# A nanobody against gas vesicle protein GvpO

The target is GvpO from Bacillaceae, possibly a single domain of it: MKTEEIISTTKDYFREYLAPVHRITAITSRGKNWEVGVEVIEEKEYMKRYGRDQLIGTYLVRLDEDLEVTSFERTSLRKRTSTSIHGEEEAE

The starting binder is a nanobody (VHH) of 116 residues: EVQLVESGGGLVQAGGSLGLSCSASGLLSSVLPMGWYRQAPGKQREFVARIILSGTTDYADTVKGRFTISRDNAKNTVYLQMNSLKPEDTAVYYCSSPLNPKTQYWGQGTLVTVSS

Folding the sequences together gives this model.
């Protein structure tokens, strides 16, 4: 119940303000507040035609007791492995 | 905190074109929404255009088809290309970036004057 509301609120915020959520990675209680781990697929603008250069942005999002987003930070930005359009990069 | 600096305003004849830019700096400036509002003398500030991280854009009906917003993430800069300008487009144009409904960052504004 509460977890579903936290997920829904976080997804709505990201859809409106940033980009669609790729994955919710964690939900942590902090007293009356919440911290939510979020991954987003981010694309470099110049790569829109072919061979997309996809990045994974990782965010820590803070919600208050009313489940409103009060802050967030991007904790990392990394290349997306094994997600090449052709899929020929690494055989791992 | 986000800091926003507009440029490109000036005087242009009706039917002409003008490009505005907004340089952003500070924490989160590369991921938060960026947009433009405008305020003509004696009128309320009104929405013009917005672009978000995903690339989704939104425009006021009064500028659709004439104005184009774009973003260069490498330069952390947002552009507003204004074509087919009308005297009614005369206003101070403000760059804006919201964190949430309560917190919104603003630039100082740049004046655009469209003469007939």
């Amino acid at each position: 119940m509460k977890t579903e509301e936290i997920i829904s609120t976080t997804k709505d915020y990201f859809r409106e303000y940033l980009a669609p959520v790729h994955r919710i990675t964690a939900i942590t209680s902090r007293g009356k507040n919440w911290e939510v781990g979020v991954e987003v697929i981010e694309e470099k603008e110049y790569m829109k035609r072919y061979g997309r250069d996809q990045l994974i942005g990782t965010y820590l999002v803070r919600l208050d007791e009313d489940l409103e987003v009060t802050s967030f930070e991007r904790t990392s930005l990394r290349k997306r492995t094994s997600t090449s359009i052709h899929g020929e990069e690494e055989a791992e | 905190e986000v800091q926003l600096v507009e440029s490109g305003g000036g005087l242009v004849q009706a039917g002409g074109s003008l490009g505005l830019s907004c340089s952003a700096s500070g924490l989160l400036s590369s991921v938060l929404p960026m947009g433009w509002y405008r305020q003509a003398p004696g009128k309320q500030r009104e929405f013009v255009a917005r672009i978000i991280l995903s690339g989704t854009t939104d425009y006021a009906d009064t500028v659709k088809g004439r104005f184009t917003i774009s973003r260069d993430n490498a330069k952390n800069t947002v552009y507003l290309q204004m074509n087919s300008l009308k005297p009614e487009d005369t206003a101070v144009y403000y760059c804006s970036s919201p964190l949430n409904p309560k917190t919104q960052y603003w630039g100082q504004g740049t004046l655009v004057t469209v003469s007939s």

The site spans a helical stretch of the target (Tyr13 to Leu18), the loop after it (Ala19 and Pro20), and a neighboring region, mostly strand, that includes Glu42, Tyr59, Val69 to Phe72, and Arg74. Numbering is sequential along each chain and follows no antibody scheme.

All structures and outcomes here are computed, and none is measured. Each variant mutates the parent, meaning the best nanobody so far, and is compared with it. Mutations carry forward only when a variant becomes the new parent.

## CDR1 and CDR2 at Phe72 and the helix

Problem: The binder's Leu28, in CDR1, rests against target Phe72. Should L28I go into the affinity-maturation round?

Solution: It is optional, as predicted binding is about the same, and the parent stays. Ile28 also rests on Phe72, which suggests that either hydrophobic shape serves.

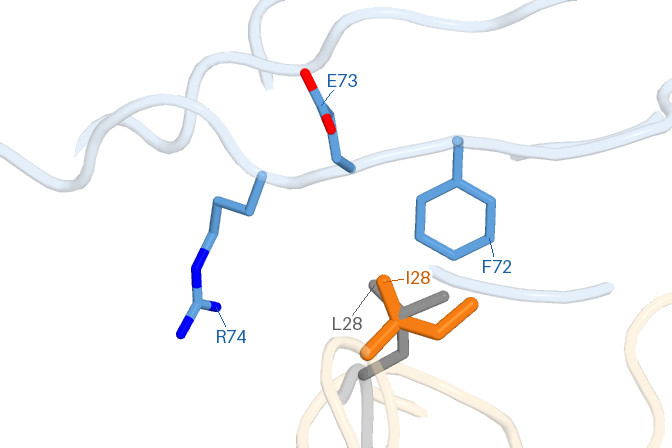
L28I near target Phe72, Glu73 and Arg74, with the old side chain gray, the new one orange and target residues blue. These views use one predicted model apiece and draw its polar contacts as dashes; the description keeps to bonds found in a majority of the models.

Problem: Ser54, in CDR2, makes a backbone hydrogen bond with target Leu18 and contacts Ala19. Asn100, in CDR3, grazes target Tyr17, Val69 and Thr70. Before I order S54P with N100K, does the pair hurt binding?

Solution: Yes, predicted binding suffers greatly, and the variant has no reliable placement on the target. Proline lacks a backbone NH and could disrupt the pairing with Leu18, but the effects of the two mutations cannot be separated.

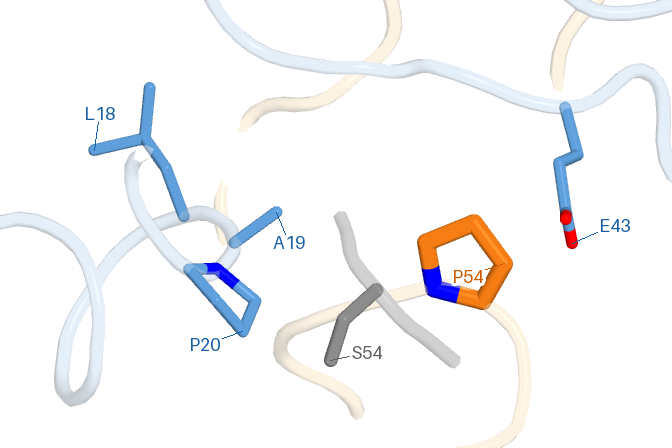
S54P, with the variant laid onto the parent's pose, near target Leu18, Ala19, Pro20 and Glu43.

Problem: Arg50, in CDR2, only brushes target Glu16. Is R50W likely to strengthen binding?

Solution: No, it is predicted to weaken it, and the docking becomes uncertain. A bulky, neutral ring may suit the space beside an acidic residue less well than flexible, positive arginine does.

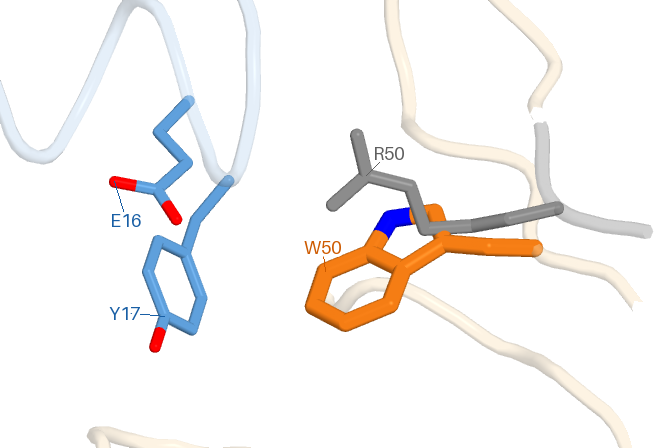
R50W near target Glu16 and Tyr17.

Problem: Val31, in CDR1, lies against target Leu18 and Phe72. What does V31L do to affinity?

Solution: It raises predicted affinity, and this variant becomes the parent. Leu31 keeps Phe72 and exchanges Leu18 for target Arg74, while the binder's Leu53 loses contact with target Glu42. The longer hydrophobic side chain probably covers the strand surface better.

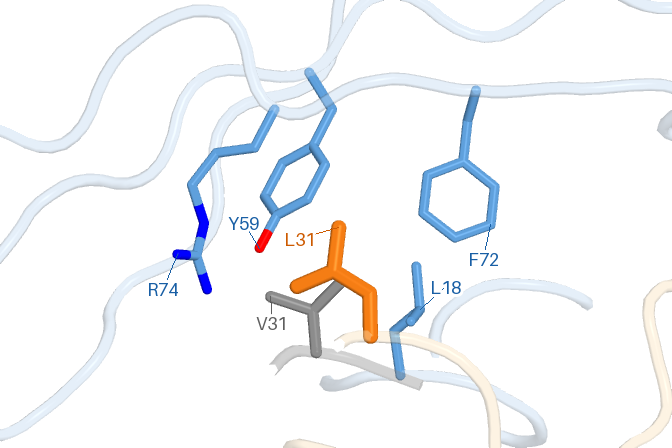
V31L near target Leu18, Tyr59, Phe72 and Arg74.

## Around Tyr17

Problem: Ile52, in CDR2, packs against target Tyr17. What's the binding verdict on I52R?

Solution: Unfavorable, with much weaker binding predicted. Arg52 still meets Tyr17 and adds a hydrogen bond to the backbone of target Glu16. That bond probably cannot repay the cost of putting a long, charged side chain where a compact hydrophobic one sat.

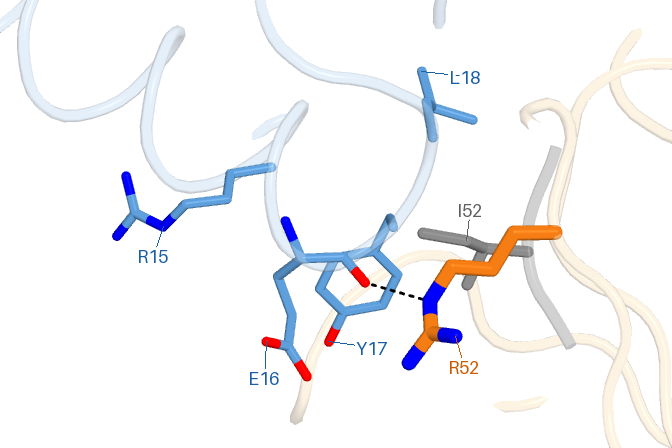
I52R near target Arg15, Glu16, Tyr17 and Leu18.

Problem: Pro98, in CDR3, also packs against target Tyr17. Should P98A go into the next round?

Solution: Yes, it boosts predicted binding and joins Leu31 in the new parent. Ala98 hardly reaches Tyr17, so the contacts do not explain the gain. Removing the rigid proline ring may let CDR3 settle more comfortably.

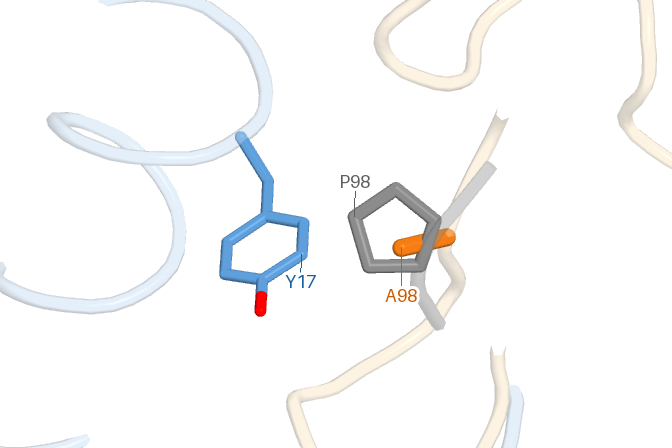
P98A near target Tyr17.

## CDR2 and the rim of the interface

Problem: Asp58, in CDR2, has no lasting contact with the target. Before I put D58E on the order sheet, does it hurt binding?

Solution: No, it is predicted to be essentially neutral, and the parent keeps Asp58. Glu58 stays clear of the target too, so lengthening the side chain while keeping its charge has little to act on.

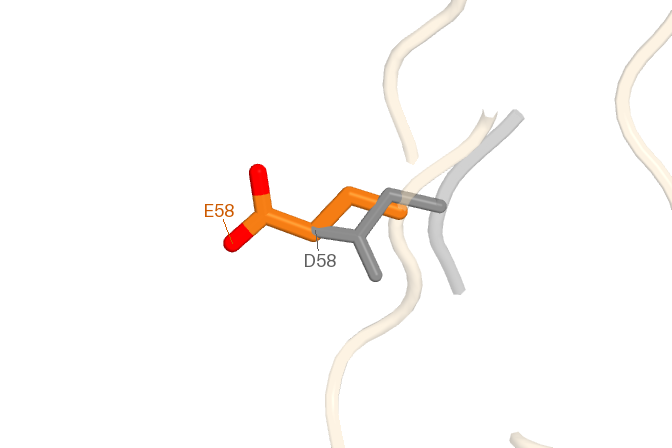
D58E, with no target residue close enough to be drawn.

Problem: The binder's Leu53, in CDR2, leans on target Leu18. Is L53N likely to strengthen binding?

Solution: No, it is expected to weaken it sharply. Asn53 still contacts Leu18, but a polar amide is probably a poor partner for that hydrocarbon side chain. The same contact can have a very different value when its chemistry changes.

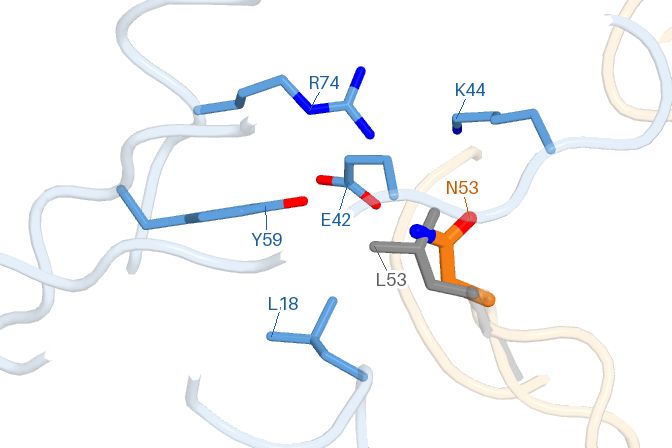
L53N near target Leu18, Glu42, Lys44, Tyr59 and Arg74.

Problem: Ser54 pairs its backbone with target Leu18 and sits against Ala19. What does S54Q do to affinity?

Solution: It reduces predicted affinity. Gln54 keeps both interactions and also reaches target Pro20, so no lost contact accounts for the drop. A longer side chain may fit awkwardly against this loop.

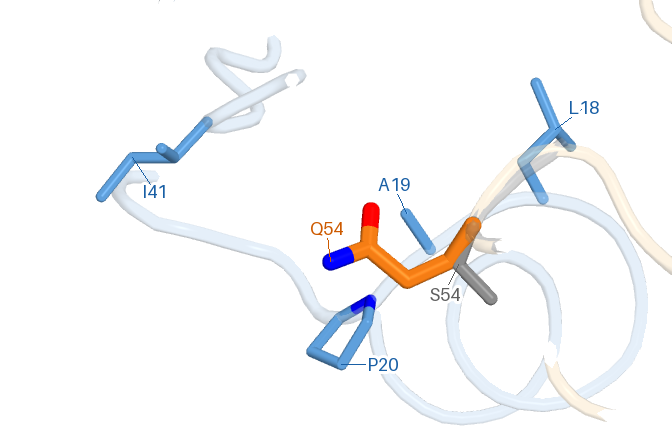
S54Q near target Leu18, Ala19, Pro20 and Ile41.

Problem: Lys102, in CDR3, forms a salt bridge with target Glu68. What's the binding verdict on K102N?

Solution: Indifferent, with no real change predicted, so Lys102 stays. Asn102 hydrogen-bonds to Glu68 instead, and a salt bridge that the parent forms between Arg50 and target Glu16 disappears. These charge pairs seem to add little, perhaps because water competes for them.

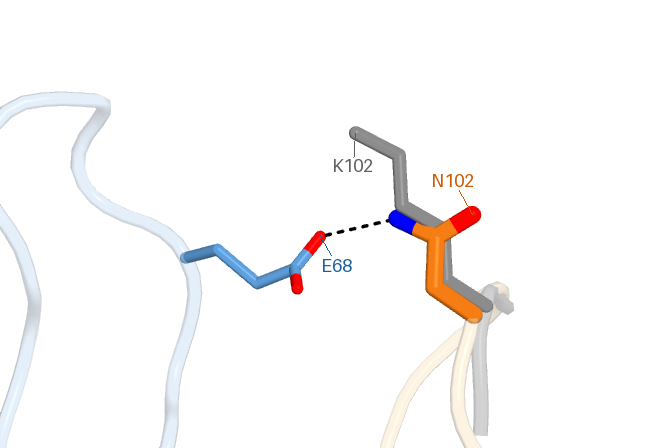
K102N near target Glu68.

Problem: Ser54 still holds its backbone bond to target Leu18 and its contact with Ala19. Should S54I go into affinity maturation?

Solution: No, it undermines predicted binding. Ile54 keeps Ala19 but loses the hydrogen bond. Since glutamine keeps that bond and also fares worse, side-chain bulk is the more plausible shared cause.

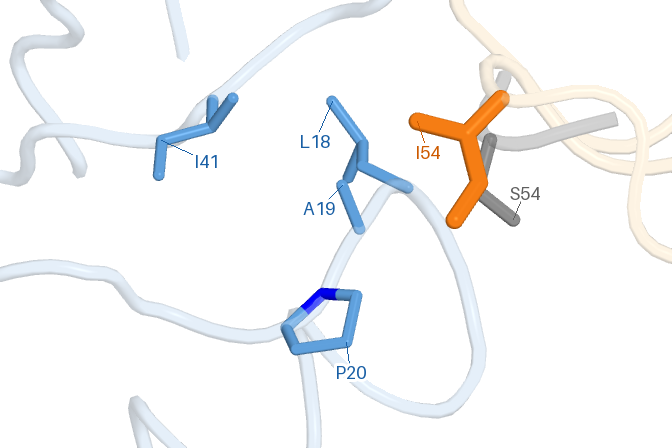
S54I near target Leu18, Ala19, Pro20 and Ile41.

## The strand face around Phe72

Problem: Leu32, in CDR1, and Leu99, in CDR3, both press on target Phe72, and the backbone of Leu99 hydrogen-bonds to target Tyr13. Before I order L32W with L99V, does the pair hurt binding?

Solution: Yes, predicted binding drops steeply, and no dependable pose emerges. Tryptophan may crowd Phe72, or the shorter valine may leave a gap, but this variant cannot tell us which.

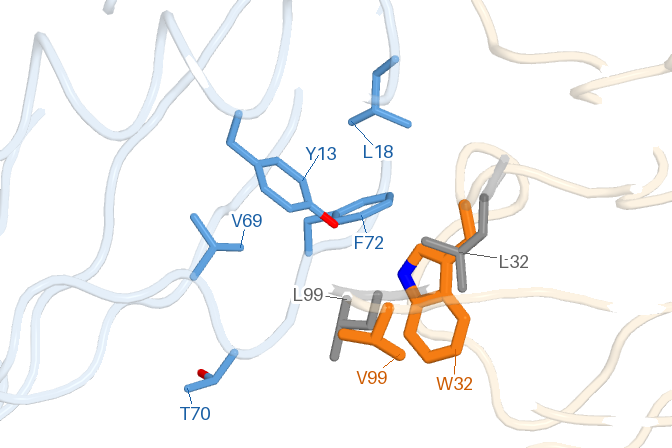
L32W and L99V near target Tyr13, Leu18, Val69, Thr70 and Phe72.

Problem: Leu28 touches target Phe72, and Leu31 touches both Phe72 and target Arg74. Is L28I with L31V likely to strengthen binding?

Solution: No, the pair is predicted to weaken it. Ile28 stays on Phe72, Val31 returns to target Leu18 and Phe72 without Arg74, and Leu53 regains target Glu42. L28I alone is neutral in the starting design, so undoing V31L is the likelier cause.

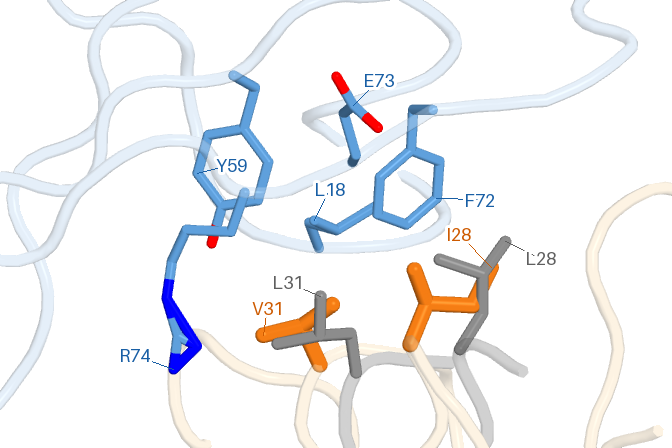
L28I and L31V near target Leu18, Tyr59, Phe72, Glu73 and Arg74.

Problem: Met34, in CDR1, makes no steady target contact, while Leu99 bonds through its backbone to target Tyr13 and packs against Phe72. What does M34L with L99F do to affinity?

Solution: It raises predicted affinity, and both mutations enter the new parent. Leu34 remains away from the target. Phe99 keeps the Tyr13 bond and spreads over target Val69, Thr70, Ser71 and Phe72, although Asn100 loses a hydrogen bond to the Val69 backbone. The broad ring may cover this surface better, but M34L could contribute from within the nanobody, and neither mutation is tried alone.

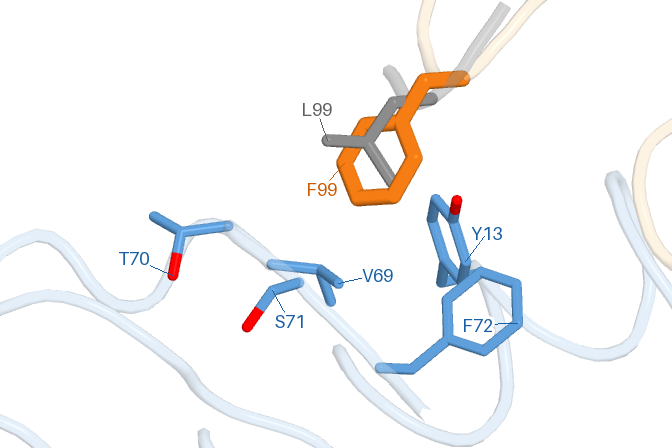
L99F near target Tyr13, Val69, Thr70, Ser71 and Phe72.

Problem: Leu31 lies across target Phe72 and Arg74. What's the binding verdict on L31H?

Solution: Unfavorable, as modelled binding is far weaker. His31 keeps Phe72 but meets target Tyr59 in place of Arg74. Its flat, polar ring probably fits less well than leucine in a spot that seems to reward both reach and hydrophobicity.

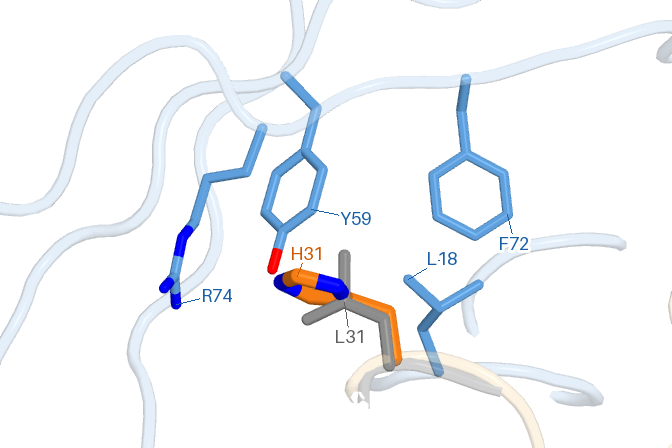
L31H near target Leu18, Tyr59, Phe72 and Arg74.

## Between the helix and the strands

Problem: Pro101, in CDR3, just skims target Tyr17. Should P101R go into the next round?

Solution: It is optional, since predicted binding is essentially unaffected, and Pro101 stays. Arg101 makes a backbone hydrogen bond to Tyr17, while Arg50 loses its salt bridge with target Glu16. The changes may offset each other, or both may be minor.

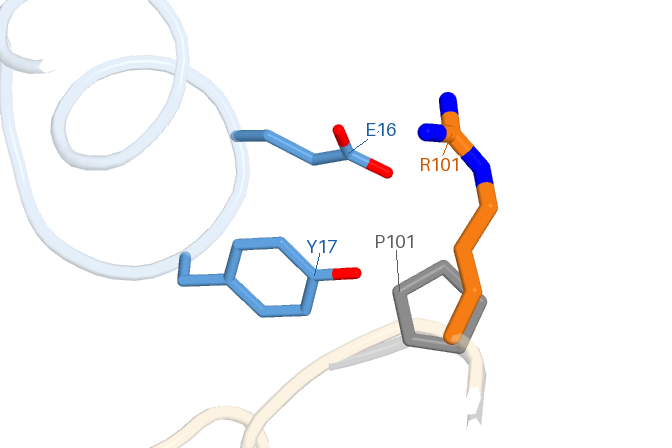
P101R near target Glu16 and Tyr17.

Problem: Leu31 contacts target Phe72 and Arg74, and Ser54 engages target Leu18 and Ala19. Before I order L31A with S54D, does the pair hurt binding?

Solution: Yes, predicted binding suffers badly. Ala31 retains only Phe72. Asp54 keeps serine's interactions and adds a backbone hydrogen bond to target Lys48, while Leu53 picks up target Glu42 and Phe99 packs against target Tyr13. Shrinking position 31 and enlarging position 54 both fare poorly in other variants, so either or both could be responsible.

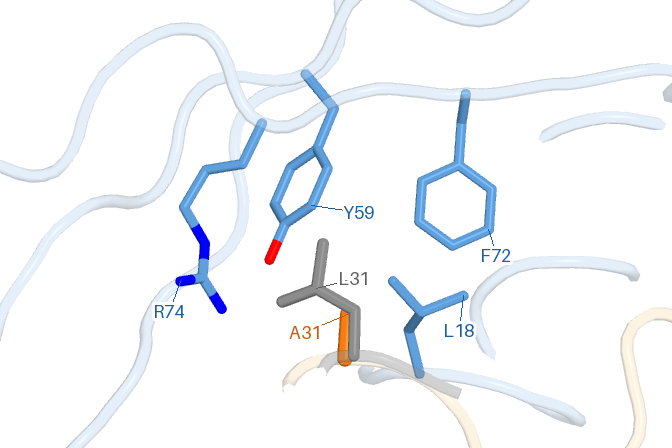
L31A near target Leu18, Tyr59, Phe72 and Arg74.

Problem: Pro33, in CDR1, sits against target Tyr17. Is P33L likely to strengthen binding?

Solution: No, much weaker binding is predicted, and the nanobody's position on the target becomes uncertain. That leaves no contacts to interpret. Proline rings often stack well on aromatics, and this one may also hold CDR1 in shape.

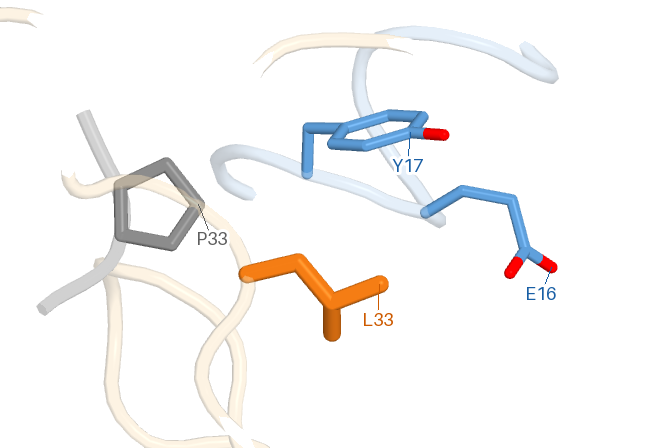
P33L near target Glu16 and Tyr17.

Problem: Phe99 covers target Val69 through Phe72, with a backbone hydrogen bond to target Tyr13. What does F99E do to affinity?

Solution: It greatly reduces predicted affinity. Glu99 keeps the hydrogen bond but gives up the packing. Elsewhere, Lys102 gains a salt bridge with target Glu68 and Arg50 loses its own with target Glu16. A carboxylate probably cannot replace the hydrophobic cover that leucine or phenylalanine provides.

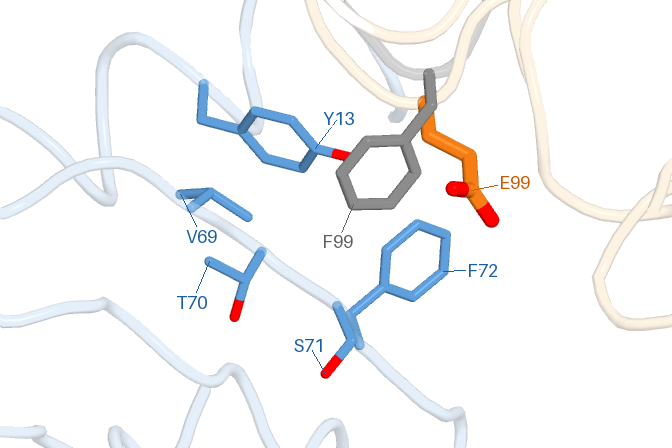
F99E near target Tyr13, Val69, Thr70, Ser71 and Phe72.

## What GvpO wants from a binder

The best design carries V31L, M34L, P98A and L99F. It has a confidently modelled interface and is predicted to bind far better than the start.

Its sequence is: EVQLVESGGGLVQAGGSLGLSCSASGLLSSLLPLGWYRQAPGKQREFVARIILSGTTDYADTVKGRFTISRDNAKNTVYLQMNSLKPEDTAVYYCSSAFNPKTQYWGQGTLVTVSS

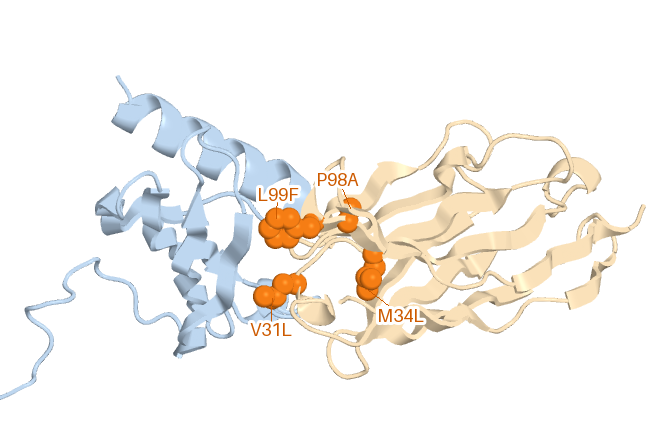
The final complex, with the target pale blue, the binder pale orange and the side chains that differ from the start shown as orange spheres.

The predictions favor hydrophobic cover of target Phe72, supplied by the binder's Leu28, Leu31, Leu32 and Phe99. Position 28 accepts isoleucine. Position 31 does best with leucine, which also reaches target Arg74. Phenylalanine at 99, introduced together with Leu34, extends the cover to target Val69, Thr70 and Ser71.

At target Tyr17 and Leu18, they favor the nonpolar Pro33, Ile52 and Leu53, with a small serine at 54. Backbone hydrogen bonds from positions 53 and 54 to target Leu18, and from 99 to target Tyr13, accompany this packing. Alanine is preferred to proline at 98, and arginine to tryptophan at 50. Positions 58, 101 and 102 tolerate the substitutions tried.

The predictions argue against polar or charged side chains at 31, 52, 53 and 99, a shorter one at 31, a bulkier one at 54, and leucine in place of Pro33. In these models, an added hydrogen bond or salt bridge does not make up for a poorer hydrophobic fit.